Student: The target is an SseB protein N-terminal domain-containing protein from Pseudomonadota.

Target sequence: MDEDQAKIIHALFSQPENIYSLLWWGDPEDNKINARSFIINGHDSIPIFAHESEAKSQIAGSGFEKDLVSVKPALLAAILQGMDYAILNPGGSRPIQFKTCAVAQYAENN

Starting nanobody, numbered sequentially along its chain: QVQLQESGGGLVQAGGSLRLSCAASGSSIKNLLAGWYRQAPGKQREFVAISFREYSAYAGSVKGRFTISRDNAKNTVYLQMNSLEPEDTAVYYCNVRHNLRNYWGQGTQVTVSA

In silico complex, binder last:
Amino acid sequence: MDEDQAKIIHALFSQPENIYSLLWWGDPEDNKINARSFIINGHDSIPIFAHESEAKSQIAGSGFEKDLVSVKPALLAAILQGMDYAILNPGGSRPIQFKTCAVAQYAENN
Amino acid sequence: QVQLQESGGGLVQAGGSLRLSCAASGSSIKNLLAGWYRQAPGKQREFVAISFREYSAYAGSVKGRFTISRDNAKNTVYLQMNSLEPEDTAVYYCNVRHNLRNYWGQGTQVTVSA
Repeated sequence: MDEDQAKIIHALFSQPENIYSLLWWGDPEDNKINARSFIINGHDSIPIFAHESEAKSQIAGSGFEKDLVSVKPALLAAILQGMDYAILNPGGSRPIQFKTCAVAQYAENN
Repeated sequence: QVQLQESGGGLVQAGGSLRLSCAASGSSIKNLLAGWYRQAPGKQREFVAISFREYSAYAGSVKGRFTISRDNAKNTVYLQMNSLEPEDTAVYYCNVRHNLRNYWGQGTQVTVSA
């Protein structure tokens, strides 16, 4: 993640009333419960979306529609620590792939 | 390292309520991701609710009817289930993530009769 992308990610997570969407599920064939992830640019990454409507559009017909949840930044930051990488808006015009440790501070209580 | 014990399951009529408890030991859950999941016979285990501190999120099928909450003094996570339907019949499992590991309880049976 470059310096401009880091500023964008921190600006988004610093607004506590923002709402993000991701795919949260339990996998009965995997003894781990995690957000769904996909290999993107060589990294297993959790897709997150700044707008629920975009998430719904991109997952329509995928079979993952029941997994869609919307969360505030603090809960999202905690969820993301279950994986090394996340990607913001992977189907959008300007996706940002980042290490989840970059937002770990937003899971802490003020 | 974390041990979880669910309780509060049982038989209840449709429209009724139950409160599930998940008592944790071995570590404080105050700053841990915790959740409830369920598995009906012949179906895959499915997400019900997750919580982190004062924040929560729910599966669409239970939103508005179920509430996840915590009591840090008792190191316990709760699931308040209202307006129960026969489709809510399942074994309910508590989960906590600690140091990137998932810890599970043994499950508690919830049966909702018509």

Tutor: Every structure and binding effect discussed here is a prediction, and none has been measured.

Student: Is the L100R variant predicted to bind the target less or more avidly than the starting design?

Tutor: More avidly, so it becomes the incumbent. The binder's Leu100, in CDR3, rests only against target Gln81. Arginine hydrogen-bonds to the Gln81 backbone, lies along Gly82 and Met83, and forms a salt bridge with Asp84. A long, positive side chain seems to suit this helix end, with an acidic residue just beyond it.

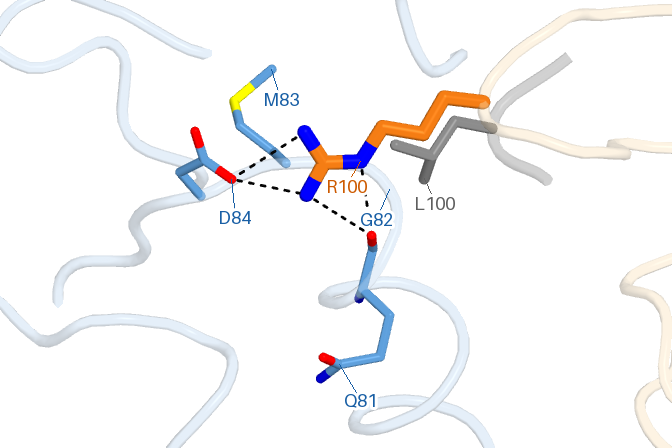
L100R beside target Gln81, Gly82, Met83 and Asp84, with the old side chain gray, the new one orange and target residues blue. Dashes in these pictures mark polar contacts in a single prediction; the discussion ignores those that don't recur across predictions.

Student: Does predicted binding survive N95D intact?

Tutor: No, it weakens. The binder's Asn95, at the base of CDR3, has no steady target contact, and aspartate only grazes target Asn34. Meanwhile binder Arg97 comes away from target Ile33. The new charge may cost something without finding a partner.

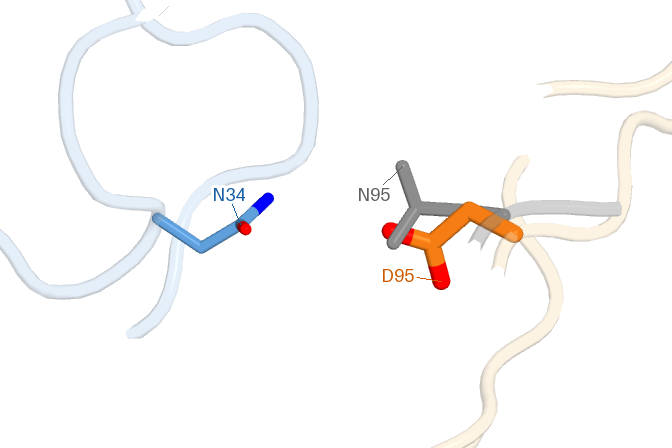
N95D near target Asn34.

Student: Would I50F/F52Y/A57M hurt how this binder sticks to the target?

Tutor: Yes, it's predicted to hurt badly. All three are in CDR2. In the incumbent, Ile50 sits against target Leu75 and Ile79, Phe52 meets Ala78 and Ala107, and Ala57 is peripheral. The variant has no reliable modelled pose. Three larger side chains may crowd the interface, but none can be singled out.

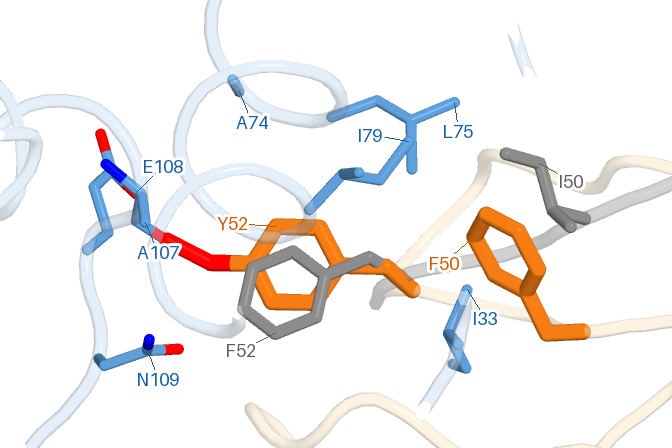
I50F and F52Y, with target residues including Ala74, Leu75, Ile79 and Ala107.

Student: Classify Y55G/Y58V/R100K as affinity-enhancing, affinity-reducing or neutral.

Tutor: Strongly affinity-reducing, by prediction, and the binder shifts position. In CDR2, Tyr55 leans on target Ala74, whereas glycine only brushes Leu75. Binder position 58 hardly reaches target Val69 either way. Lys100 keeps the positive charge but loses arginine's contacts from target Gln81 to Asp84, making a backbone-to-backbone hydrogen bond with Asn31 instead. The blame can't be divided among the three.

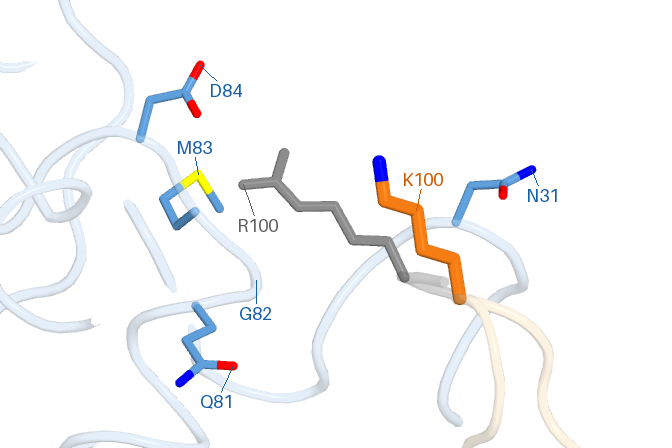
R100K, with target Asn31 and the stretch from Gln81 to Asp84.

Student: If L33W were adopted, would it be worth keeping for binding?

Tutor: No, predicted binding declines. The binder's Leu33, in CDR1, touches target Ile79, and tryptophan adds Trp24, Leu75 and Ala78. But the pose moves, and framework residues Tyr37, Arg45 and Phe47 lose their respective contacts with target Asn34, Trp25 and Leu23, though Tyr37 finds others. The big ring may gain its contacts at the expense of the overall fit.

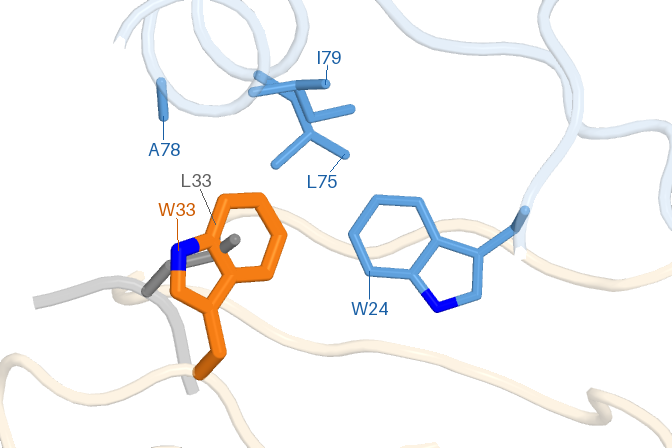
L33W among target Trp24, Leu75, Ala78 and Ile79.

Student: Should I50L/R97N bind less or more avidly than the incumbent?

Tutor: Less avidly, the prediction says. Binder Leu50 keeps isoleucine's contacts with target Leu75 and Ile79 and adds Trp24. In CDR3, Arg97 hydrogen-bonds to the backbone of target Lys32 and rests on Ile33, while the shorter asparagine scarcely reaches either. That lost reach is a plausible cause, though the two substitutions aren't separated.

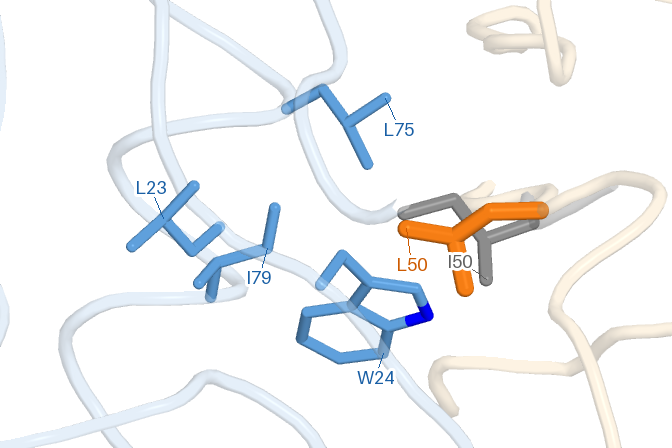
I50L with target Leu23, Trp24, Leu75 and Ile79.

Student: Does binding come through Y55D/H98K intact?

Tutor: Yes, and it is predicted to improve, making this the incumbent. Where the binder's Tyr55 only leans on target Ala74, aspartate nestles against Lys72 and Leu75 and hydrogen-bonds to the backbone of Ala74 and Leu75. These lie in the first turn of a helix, where exposed backbone NH groups welcome a carboxylate. The pose shifts, bringing binder Phe47 and Ile50 onto target Trp24. Position 98, in CDR3, has no steady contact before or after, so Asp55 is the likelier contributor, but both are carried forward.

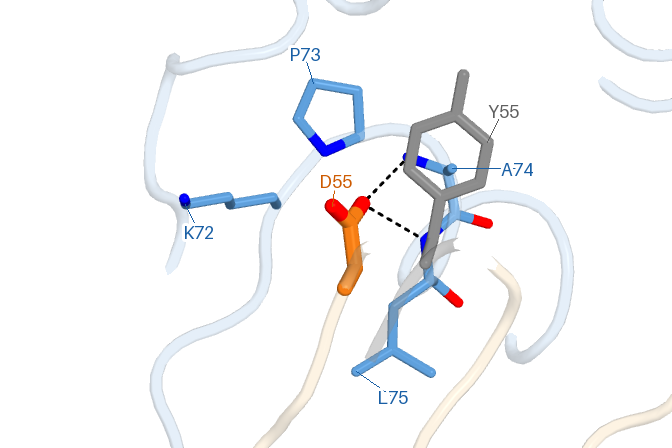
Y55D beside target Lys72, Pro73, Ala74 and Leu75.

Student: Would F52L hurt the binder's hold on the target?

Tutor: Yes, it's predicted to hurt a great deal. The binder's Phe52 spans target Ala74, Leu75 and Ala78, and leucine keeps only Leu75. Binder Asp55 also loses both backbone hydrogen bonds. Small alanines leave a flat helix face, and the phenyl ring probably both covers it and helps position Asp55.

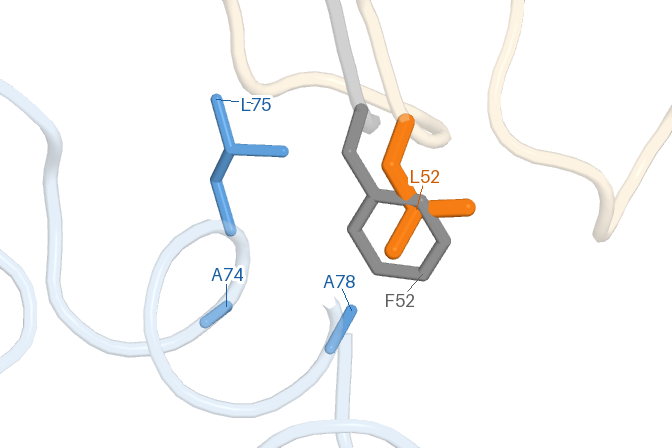
F52L against target Ala74, Leu75 and Ala78.

Student: How would you classify D55F/R97K: enhancing, reducing or neutral?

Tutor: Sharply affinity-reducing in the model. Binder Phe55 still touches target Lys72 and Ala74, but its ring can't make aspartate's hydrogen bonds. Lys97 rests on target Trp24, giving up arginine's contact with Ile33 and its bonds to the Glu29 and Lys32 backbone. Two sets of polar contacts go together, and either loss could matter.

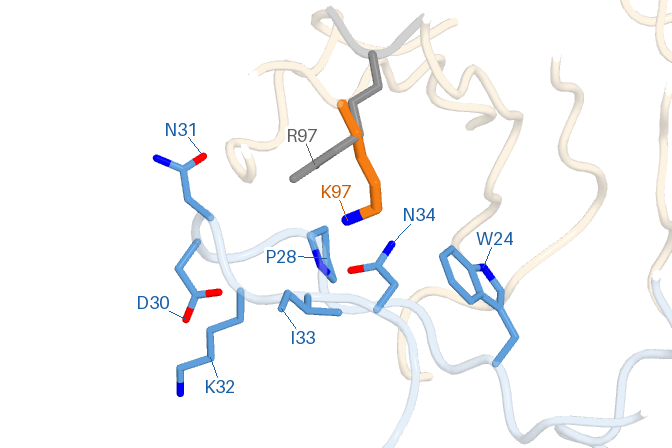
R97K, with target Trp24 and loop residues including Lys32 and Ile33.

Student: Would I50L/R100Y/R101Y be worth keeping for binding purposes?

Tutor: No, computed binding declines. Binder Leu50 holds target Trp24 but loses Leu75. In the incumbent's pose, Arg100 hydrogen-bonds with target Asn31 and the Gln81 backbone, whereas tyrosine simply lies against Gln81 and Gly82. Tyr101 trades arginine's contact with target Asp30 for Asn31. Removing two positive charges near acidic residues may contribute, as may the change at 50.

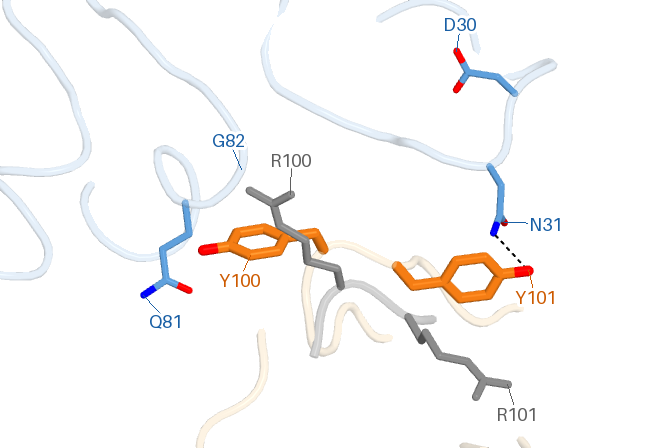
R100Y and R101Y, with target Asp30, Asn31, Gln81 and Gly82.

Student: Does S56N/N95D/R101N bind less or more avidly than the incumbent?

Tutor: More avidly, by prediction, and it takes over as the incumbent. Binder position 56, in CDR2, only skims target Leu75 before and after. Asn101 leaves arginine's contact with target Asp30 and just brushes Lys32. Asp95 now sits against target Ile33, where asparagine only grazed Pro28. These contacts don't really explain the gain. N95D alone is unfavorable in the earlier background, so its effect may depend on context, or its companions may outweigh it.

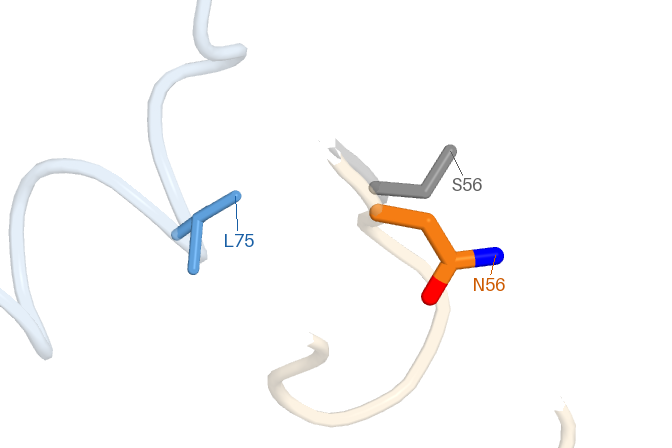
S56N near target Leu75.

Student: Does modelled binding survive R100L intact?

Tutor: No, it weakens greatly. In this incumbent, the binder's Arg100 hydrogen-bonds to the backbone of target Gln81 and Met83 and pairs with Asp84. Leucine touches only Gly82. Over in CDR2, Asp55 loses its backbone hydrogen bonds too, which suggests that the arginine steadies the whole pose.

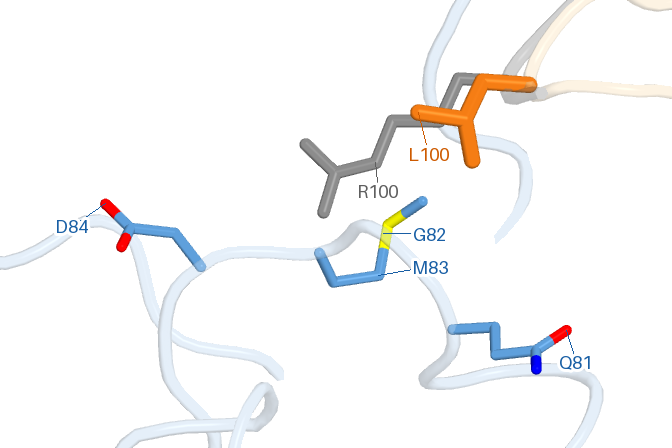
R100L beside target Gln81, Gly82, Met83 and Asp84.

Student: Would L33F/F52L hurt how the binder sticks?

Tutor: Yes, it's predicted to hurt severely. Binder Phe33 extends leucine's contact with target Trp24 to Leu75, Ala78 and Ile79. But Leu52 hardly meets the helix that phenylalanine covers, and binder Asp55 again loses its hydrogen bonds. F52L is very costly alone in the previous background, and a ring at 33 evidently doesn't make up for it.

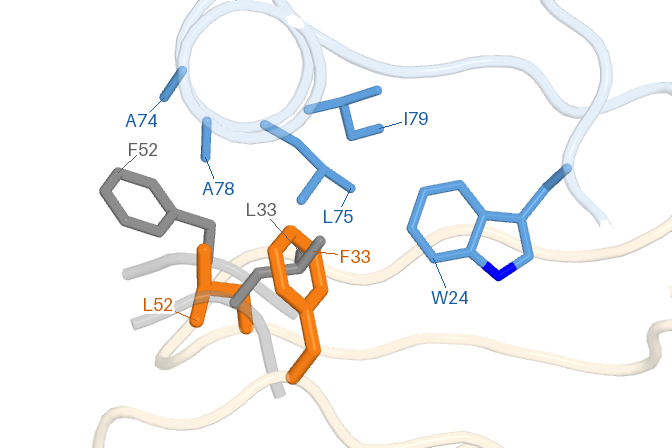
L33F and F52L among target Trp24, Ala74, Leu75, Ala78 and Ile79.

Student: Classify F52W/N102D by its effect on affinity.

Tutor: Predicted to be strongly affinity-reducing. Binder Trp52 touches the same target residues as phenylalanine: Ala74, Leu75 and Ala78. In CDR3, Asp102 keeps asparagine's hydrogen bond to the target's Ile33 backbone and adds contact with Lys32. The telling loss is at binder Asp55, whose backbone bonds disappear. The larger ring may displace it, though the new charge at 102 can't be excluded.

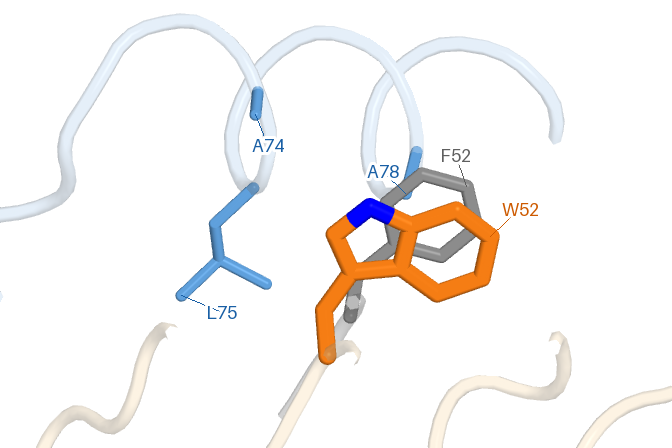
F52W against target Ala74, Leu75 and Ala78.

Student: If F52Y/D95Y were adopted, would it be worth keeping?

Tutor: No, predicted binding falls steeply. Binder Tyr52 retains phenylalanine's three helix contacts. Tyr95 has no steady partner where aspartate meets target Ile33, and binder Asn102 loses its bond to that residue's backbone. A disturbed CDR3 could be responsible, or the added hydroxyl at 52 could.

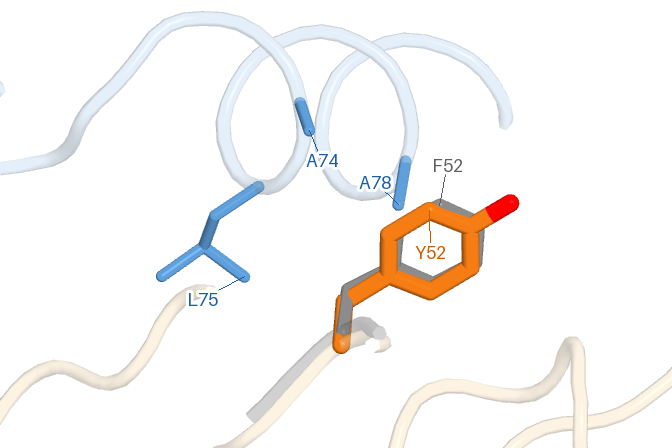
F52Y against target Ala74, Leu75 and Ala78.

Student: Is I50F/F52Y/N56I expected to bind less or more avidly than the incumbent?

Tutor: Far less avidly, and no trustworthy pose emerges. In the incumbent, Ile50 sits against target Trp24 and Leu75, Phe52 covers the helix face, and Asn56 is marginal. Both variants that pair I50F with F52Y lack a dependable pose, which hints at crowding, although each carries a third substitution.

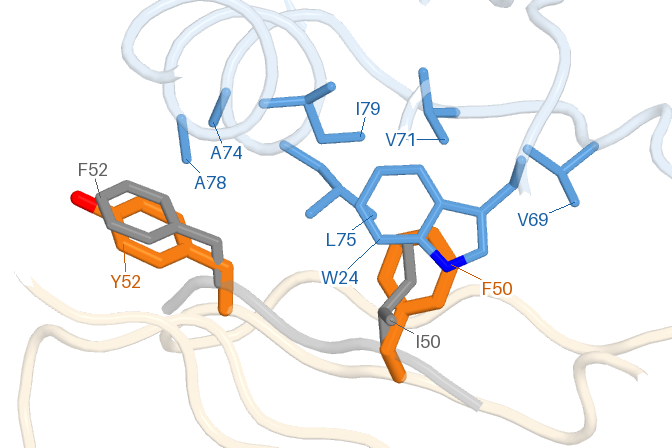
I50F and F52Y, with target residues including Trp24, Ala74, Leu75 and Ala78.

Student: Does binding survive D55T intact?

Tutor: No, it is predicted to weaken markedly. The binder's Asp55 fits against target Lys72, Ala74 and Leu75 and accepts the backbone hydrogen bonds, while threonine barely reaches any of the three. Binder Phe52 also slips off target Ala74. Being small and polar seems insufficient here, and the carboxylate's reach and charge probably matter.

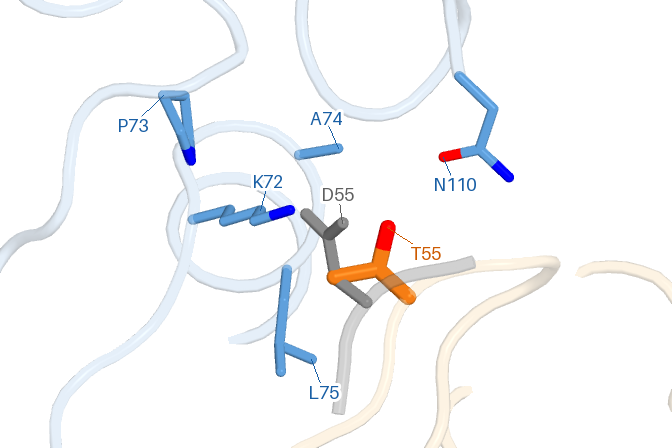
D55T beside target Lys72, Pro73, Ala74 and Leu75.

Student: Which design comes out best overall?

Tutor: The one carrying Y55D/S56N/N95D/H98K/L100R/R101N. It is predicted to bind far better than the start, with a confidently modelled interface.

Final sequence: QVQLQESGGGLVQAGGSLRLSCAASGSSIKNLLAGWYRQAPGKQREFVAISFREDNAYAGSVKGRFTISRDNAKNTVYLQMNSLEPEDTAVYYCDVRKNRNNYWGQGTQVTVSA

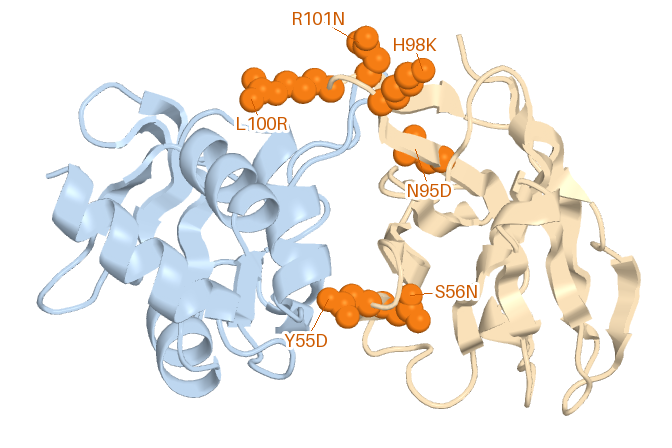
The final complex, with the target pale blue, the binder pale orange and the side chains that differ from the start as orange spheres.

Student: So what does this target want from a binder?

Tutor: The predictions favor polar anchors at both ends of one target helix, with hydrophobic cover between them. Binder Asp55 accepts backbone hydrogen bonds from target Ala74 and Leu75 at one end. At the other, Arg100 bonds to the target backbone and pairs with Asp84. Between them, Phe52 lies across target Ala74, Leu75 and Ala78. Single substitutions support all three choices.

Around that core, the favored design keeps medium aliphatic side chains at binder positions 33 and 50, against target Trp24, and a long, hydrogen-bonding arginine at 97, though the evidence for 50 and 97 comes only from combined substitutions. Framework Tyr37, Arg45 and Phe47, never varied, cover target Trp24 and Trp25, while Asp95, Asn102 and Trp104 gather around target Ile33.

The predictions argue against leucine at 52 or 100, threonine at 55 and tryptophan at 33, and less directly against larger rings at 50 or 52. Extra contacts from a bulky residue don't appear to pay when they unsettle the pose or its anchors.